The starting design is an antibody Fv modelled against an HPt domain-containing protein from Spirochaetota, of which the sequence shown may be a single domain.

Target sequence: MEHFDKIALIKRVKNNDSLLSKLIEIAKEDIPEDIKTLEIQFKNAEYSKMKETAHSIKGTGLNMSFDYLAEIALELEKINETEYNSIPELITSLKNEFALLLKEL

Starting design: VH: EVQLVESGGGLVQPGGSLRLSCAASGFTVRSHAIHWVRQAPGKGLEWVGLIFPKFGQIIYDPKFQDRATISADNSKNTAYLQMNSLRAEDTAVYYCARQADGSLRYWGQGTLVTVSS VL: DIQMTQSPSSLSASVGDRVTITCRASRDINDYLNWYQQKPGKAPKVLIYYADKLQEGVPSRFSGSGSGTDYTLTISSLQPEDFATYYCLQMYDNVLTFGQGTKVEIK

Predicted structure:
Amino acid sequence: MEHFDKIALIKRVKNNDSLLSKLIEIAKEDIPEDIKTLEIQFKNAEYSKMKETAHSIKGTGLNMSFDYLAEIALELEKINETEYNSIPELITSLKNEFALLLKEL
Amino acid sequence: EVQLVESGGGLVQPGGSLRLSCAASGFTVRSHAIHWVRQAPGKGLEWVGLIFPKFGQIIYDPKFQDRATISADNSKNTAYLQMNSLRAEDTAVYYCARQADGSLRYWGQGTLVTVSS
Amino acid sequence: DIQMTQSPSSLSASVGDRVTITCRASRDINDYLNWYQQKPGKAPKVLIYYADKLQEGVPSRFSGSGSGTDYTLTISSLQPEDFATYYCLQMYDNVLTFGQGTKVEIK
């Protein structure tokens, strides 16, 4: 499993390089904004909203073939109250995953 | 009970290599970020990098990127730090730590690496 | 990466004194700031996380404050067991950085 499955994304856009570049630039803007939103919701103890934002990040990750980003977001989306002490580590992991993705994009 | 135990320190010649181990108990290494932090004698704390095995994440401070390799063996519940091209300034106590809540909550007691010139 | 400038580098104080240690980040770290205590021969111990949250089991004489780039650790009434070295850590960036440390010594 790679941080960015570029081959899968290229196939999904049918080798359209212009569309590929546009989708990557949109993700570069949307993902950090969504992570920031998720951080605010966590700090405010708005866990239901936080899970909705995690669902959105997961959707972006799946669409872009950012498999690890989608996995981290899924963990946040489905997290039980007994595991809430792990939320900060998962948020840190989202931010780290995006930084790793930027190196490959 | 969460515990971390570092091992593999000792005396190494300049230019040599060393692999440190961080054996964990009370939690699964696969499911957490394991950090490496070092401290030269009489000096401050210095972050080396981390591994989060479940999500395939390995991140280094750039100053170590070309000489350090962080890895994990999930079947042994152990993380590793390999350091190559060792120099005198790499003499330090090396710690592993696990994040909980918003901090590095759990620490090992450290293992000393001495690089003699 | 984010530079953390901690001051003072050392200080001397008496039991009962109020001690203040500051940490400045080279850019906004959004309260992702920890404070650690370390005694000789021991691993660091977290005191404060998220700038102002007291870790369970840490005495209430320790407190954290600040935001943005400027953060403060305060010990309201110094006790004999508080003579140690203190470090800040930013966890905002993917590369974590410590301050250089503050040694608190008995006067």

Residues are numbered sequentially along each chain, not by an antibody scheme. All structures are modelled, and every change in binding is judged by prediction, not in the laboratory.

The Fv lies across a largely helical surface. Heavy H32, A33, F52 and Q99 gather around target E89, while heavy D101 forms a backbone hydrogen bond with N85. In CDR-H2, heavy K54 makes a salt bridge with target E75, heavy F55 rests against E71, I72, E75 and L90, and heavy Q57 hydrogen-bonds to S93 and E97. Light Y32, Y92 and N94 reach target E39, K95 and A99, respectively.

The first variant, light Y92→N, comes out level with the starting design in the prediction. This CDR-L3 residue hydrogen-bonds to target K95 through its backbone, and asparagine keeps that bond. A main-chain contact can survive a change of side chain, which probably explains why the ring is dispensable. The parent sequence, meaning the best design so far, stays the same.

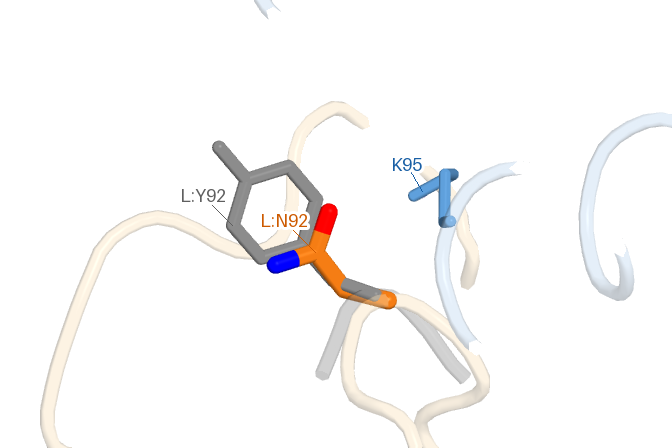
Light Y92→N beside target K95, with the old side chain in gray, the new one in orange and target residues in blue. Only one of the repeated predictions is pictured each time, with dashes for its possible hydrogen bonds; the discussion ignores those that don't recur across predictions.

Heavy G56→N comes out ahead in the prediction. Glycine at this CDR-H2 position offers only a backbone hydrogen bond to target H3, in the loop at the N-terminus. Asparagine preserves it and also lies against target Y68, while nearby heavy I59 picks up L100. The benefit plausibly comes from adding contact surface where there was no side chain. The mutation joins the parent sequence.

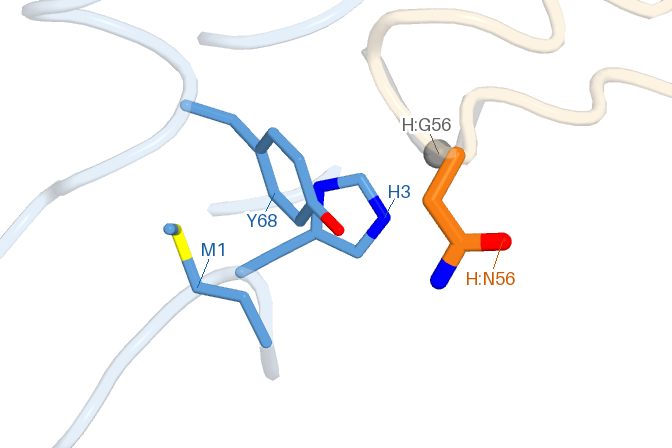
Heavy G56→N with target M1, H3 and Y68.

With heavy F55→N, the design falls far behind in the prediction. The phenylalanine covers target I72 and L90 along with E71 and E75, whose side chains have nonpolar stems despite their charged tips. A small amide is probably a poor replacement for that broad ring. The variant has no reliable pose from which to read new contacts.

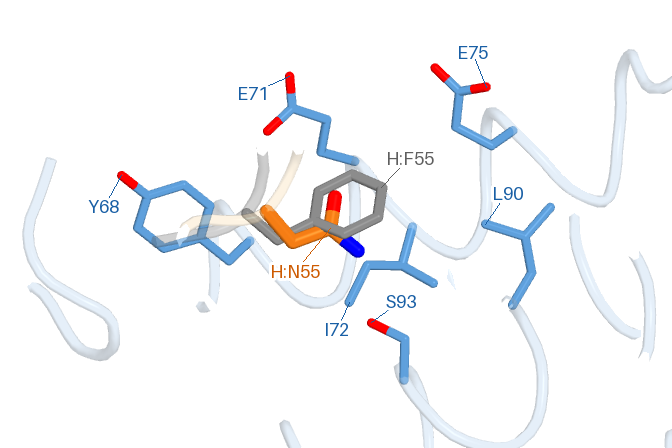
Heavy F55→N laid onto the parent's pose, with target Y68, E71, I72, E75, L90 and S93.

Heavy L50→G comes out behind its parent. The leucine only grazes target N96, and glycine makes no consistent contact with the target. So small a loss hardly explains the result. Leucine may instead support the base of CDR-H2, where glycine would leave a gap and loosen the backbone.

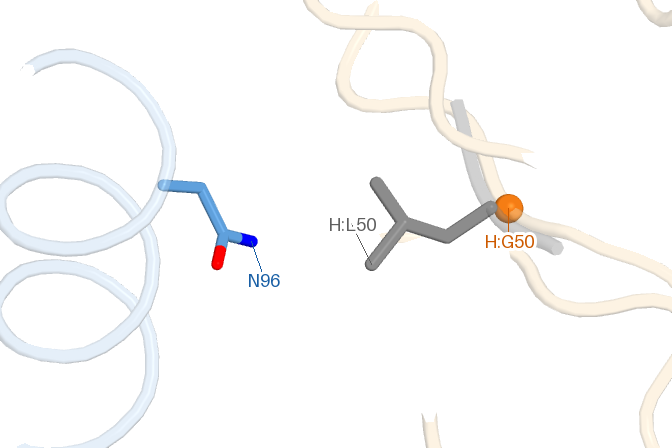
Heavy L50→G near target N96.

The prediction puts heavy A33→R far behind. In CDR-H1, alanine touches target E89 and hydrogen-bonds to it through the backbone. Arginine lies along E89 and T92 and hydrogen-bonds to S93 and N96, but the backbone bond disappears, as do the contacts of heavy H32 with E89 and the bond from heavy D101 to N85. The contact changes alone do not settle the cause. Arginine forms no salt bridge with E89, so one possibility is that its charge enters the interface without adequate compensation.

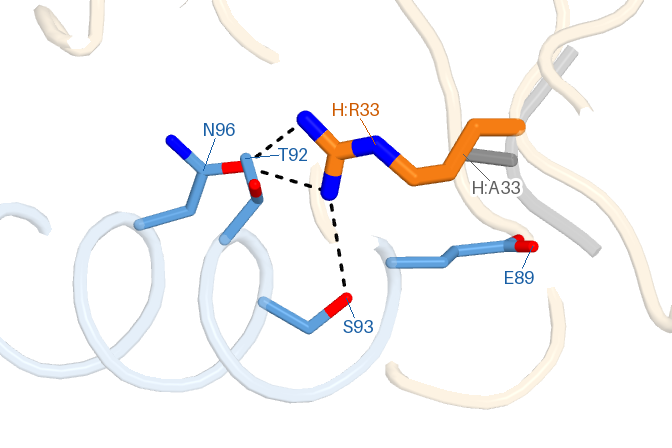
Heavy A33→R among target E89, T92, S93 and N96.

Heavy S31→L leaves the prediction essentially unchanged. Serine sits at the fringe of the interface, only brushing target E89, and leucine does no more. Extra hydrophobic surface presumably earns nothing without a partner to cover, and the parent keeps its serine.

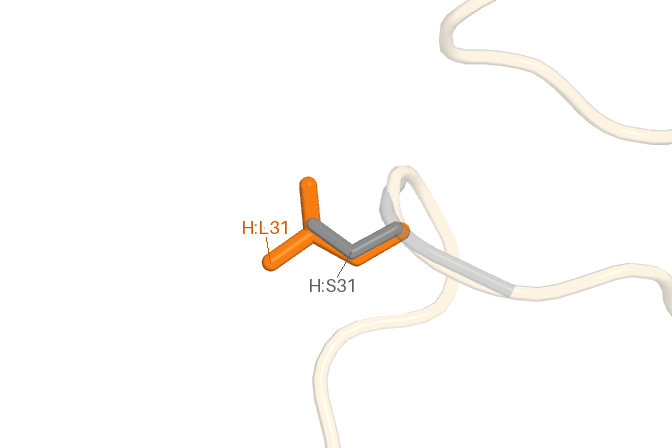
Heavy S31→L, with no target residue close enough to be drawn.

Heavy Q99→Y lands far behind in the prediction. The glutamine, in CDR-H3, fits against target E89, whereas the tyrosine variant cannot be placed with confidence. A rigid ring may be unable to occupy a space that suits a slender, flexible amide, though no dependable structure confirms this.

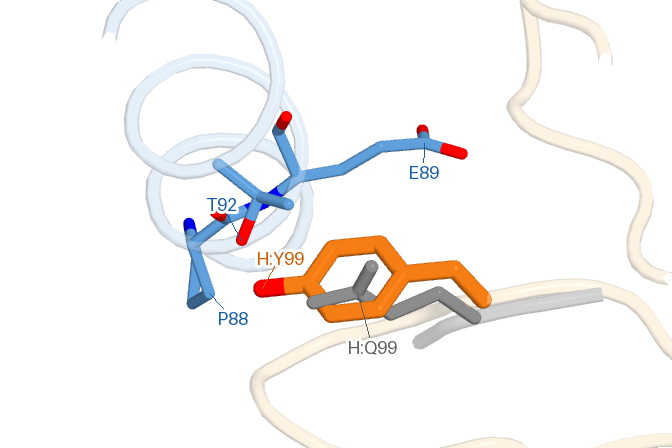
Heavy Q99→Y laid onto the parent's pose, with target P88, E89 and T92.

Light Y32→E comes out about even with the parent. This CDR-L1 tyrosine both leans on target E39 and hydrogen-bonds to it. Glutamate gives up those interactions and puts a negative charge near E39, but it also forms a salt bridge with target K95. On a surface of mixed charge, the gain and the penalties appear to cancel. Tyrosine stays.

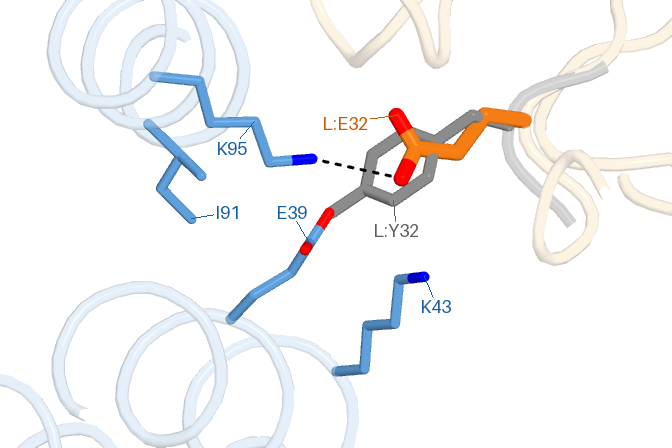
Light Y32→E with target E39, K43, I91 and K95.

For heavy Q57→Y, the predicted result is far behind the parent. Glutamine hydrogen-bonds to the backbone and side chain of target S93 and to E97, while resting against N96. Its amide can donate and accept hydrogen bonds in several directions, an arrangement that a hydroxyl on a bulky ring is unlikely to reproduce. No trustworthy pose emerges for the variant.

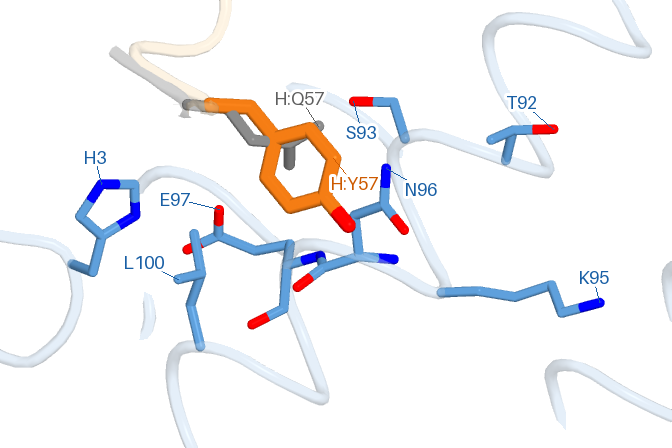
Heavy Q57→Y laid onto the parent's pose, with target H3, S93, N96, E97 and L100 among the residues drawn.

Heavy F55→I also comes out far behind, with its placement left uncertain. Isoleucine retains the nonpolar character of the residue that covers target E71, I72, E75 and L90, but it is shorter and branches near the backbone. Taken with the asparagine variant, this suggests that the site needs the reach and flat shape of the ring, and that hydrophobicity alone is not enough.

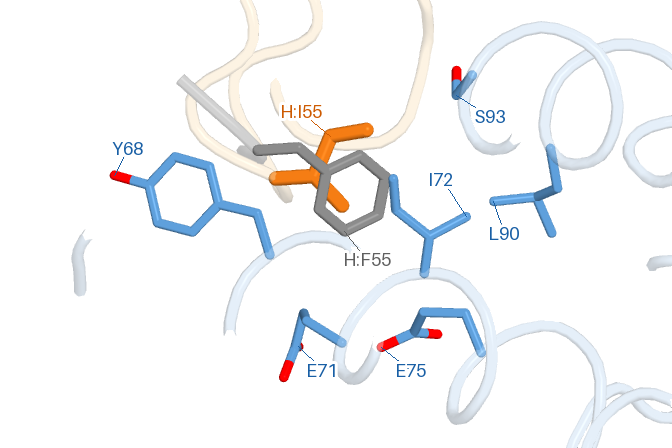
Heavy F55→I with target Y68, E71, I72, E75, L90 and S93.

The double mutation heavy A33→R/Q99→K trails far behind in the prediction. Both original residues touch target E89, so positive charges might seem natural partners here, yet the variant settles into no convincing pose. Two long cations could crowd and repel each other. Since the arginine alone already does badly, the lysine's own effect cannot be separated out.

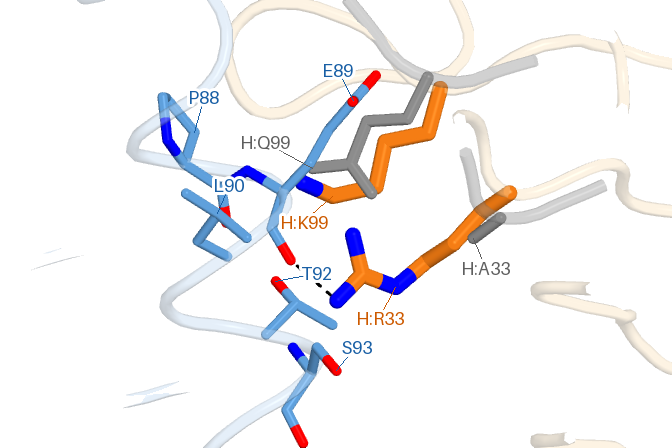
Heavy A33→R/Q99→K with target P88, E89, L90, T92 and S93.

Light N94→H finishes level with the parent. Asparagine contacts target N96, and histidine extends that contact to A99. Elsewhere, the backbone bond between heavy D101 and target N85 is lost. This CDR-L3 position seems to accommodate either polar side chain, and the mutation is not retained.

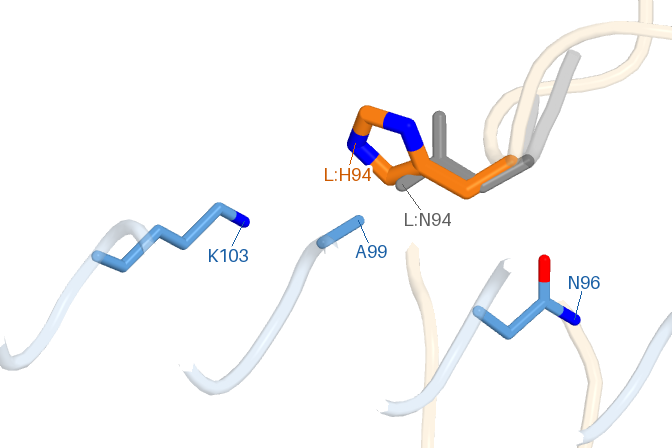
Light N94→H near target N96, A99 and K103.

Heavy A33→F comes out ahead in the prediction. Where alanine meets only target E89, the ring spreads across E89, T92 and S93. Heavy F55 also gains contact with Y68, and heavy Q57 with S93 and L100. The design advances even though the backbone bond at position 33 is lost and heavy H32 and F52 no longer touch E89.

Arginine at this position also displaced the H32 contacts, so neither that loss nor size alone accounts for its result. The likelier distinction is that an uncharged, flat ring suits this face of the helix better than a flexible cation. Phenylalanine is carried forward alongside heavy N56.

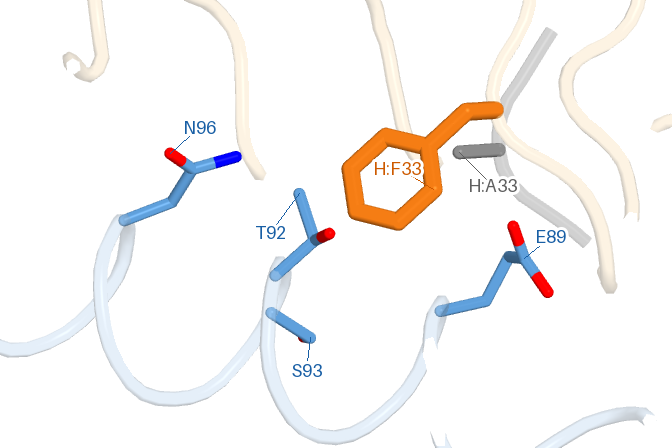
Heavy A33→F among target E89, T92, S93 and N96.

Heavy D101→T makes no appreciable difference to the prediction. In the current parent, this CDR-H3 residue hydrogen-bonds to target E89 through its backbone, and threonine does the same. Removing a negative charge near a glutamate brings no evident reward, consistent with the main chain doing the work. Aspartate remains.

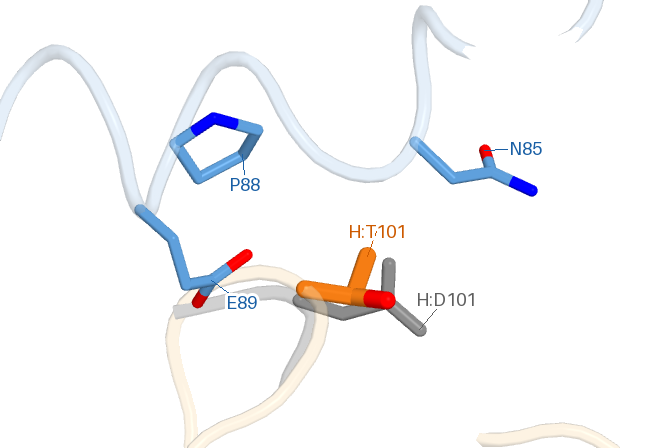
Heavy D101→T with target N85, P88 and E89.

Heavy F52→L/light Y50→S moves ahead of the parent in the prediction. Each mutation trims an aromatic contact: heavy F52 lies against target S93, which leucine scarcely reaches, and light Y50 lies against K43, with which serine has no lasting contact. Meanwhile, heavy N56 gains a hydrogen bond to the backbone of target M1, and heavy Q57 gains one to N96. Smaller side chains may let CDR-H2 settle more closely, but neither mutation is tested alone, so the credit belongs to the pair. Both enter the parent sequence.

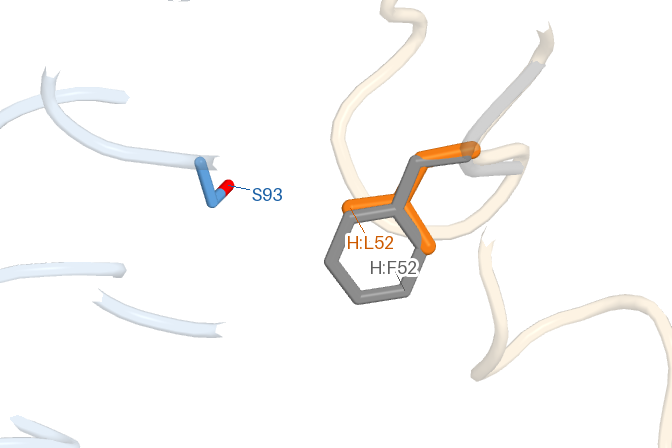
The heavy F52→L mutation beside target S93.

Heavy S103→I comes out far behind in the prediction. Serine and isoleucine alike make only glancing contact with target E89, so the direct contacts offer no explanation. The losses lie elsewhere: the hydrogen bonds from heavy N56 to M1 and from light Y92 to K95, and a salt bridge between light D31 and target K43. Although heavy F55 gains contact with L90, a branched side chain in CDR-H3 may shift how the whole Fv sits. The mutation is dropped.

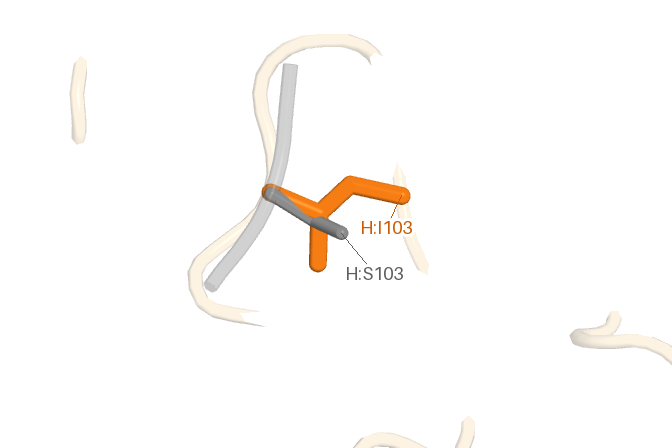
Heavy S103→I, with no target residue near enough to be shown.

The best design overall carries heavy A33→F/F52→L/G56→N and light Y50→S. It comes out far ahead of the starting design in the prediction, with a confidently modelled interface.

Final design: VH: EVQLVESGGGLVQPGGSLRLSCAASGFTVRSHFIHWVRQAPGKGLEWVGLILPKFNQIIYDPKFQDRATISADNSKNTAYLQMNSLRAEDTAVYYCARQADGSLRYWGQGTLVTVSS VL: DIQMTQSPSSLSASVGDRVTITCRASRDINDYLNWYQQKPGKAPKVLIYSADKLQEGVPSRFSGSGSGTDYTLTISSLQPEDFATYYCLQMYDNVLTFGQGTKVEIK

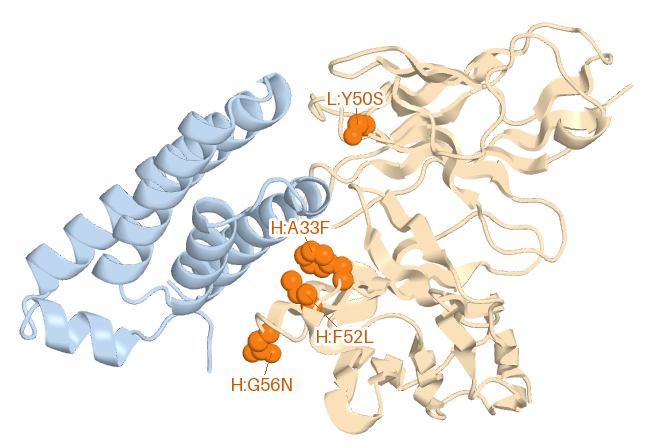
The final complex, with the target in pale blue, the binder in pale orange and the side chains that differ from the start as orange spheres.

For this target, the predictions favor aromatic rings and neutral amides in particular places. Phenylalanine suits heavy 33, across target E89, T92 and S93, and heavy 55, against Y68, E71 and I72. Asparagine at heavy 56 links to the N-terminal loop and Y68. Glutamine is favored at heavy 57, where it hydrogen-bonds to S93, N96 and E97, and at heavy 99, where it bonds to E89 and T92. Salt bridges from heavy K54 to target E75 and from light D31 to K43 complete the modelled interface, though neither is tested by mutation.

Smaller residues at heavy 52 and light 50 are favored as a pair, while heavy 31 and 101 and light 32, 92 and 94 tolerate the substitutions tried. The predictions argue against arginine at heavy 33, replacing the ring at heavy 55 with asparagine or isoleucine, and tyrosine at heavy 57 or 99. They also favor keeping leucine at heavy 50 and serine at heavy 103, although both lie almost out of the target's reach.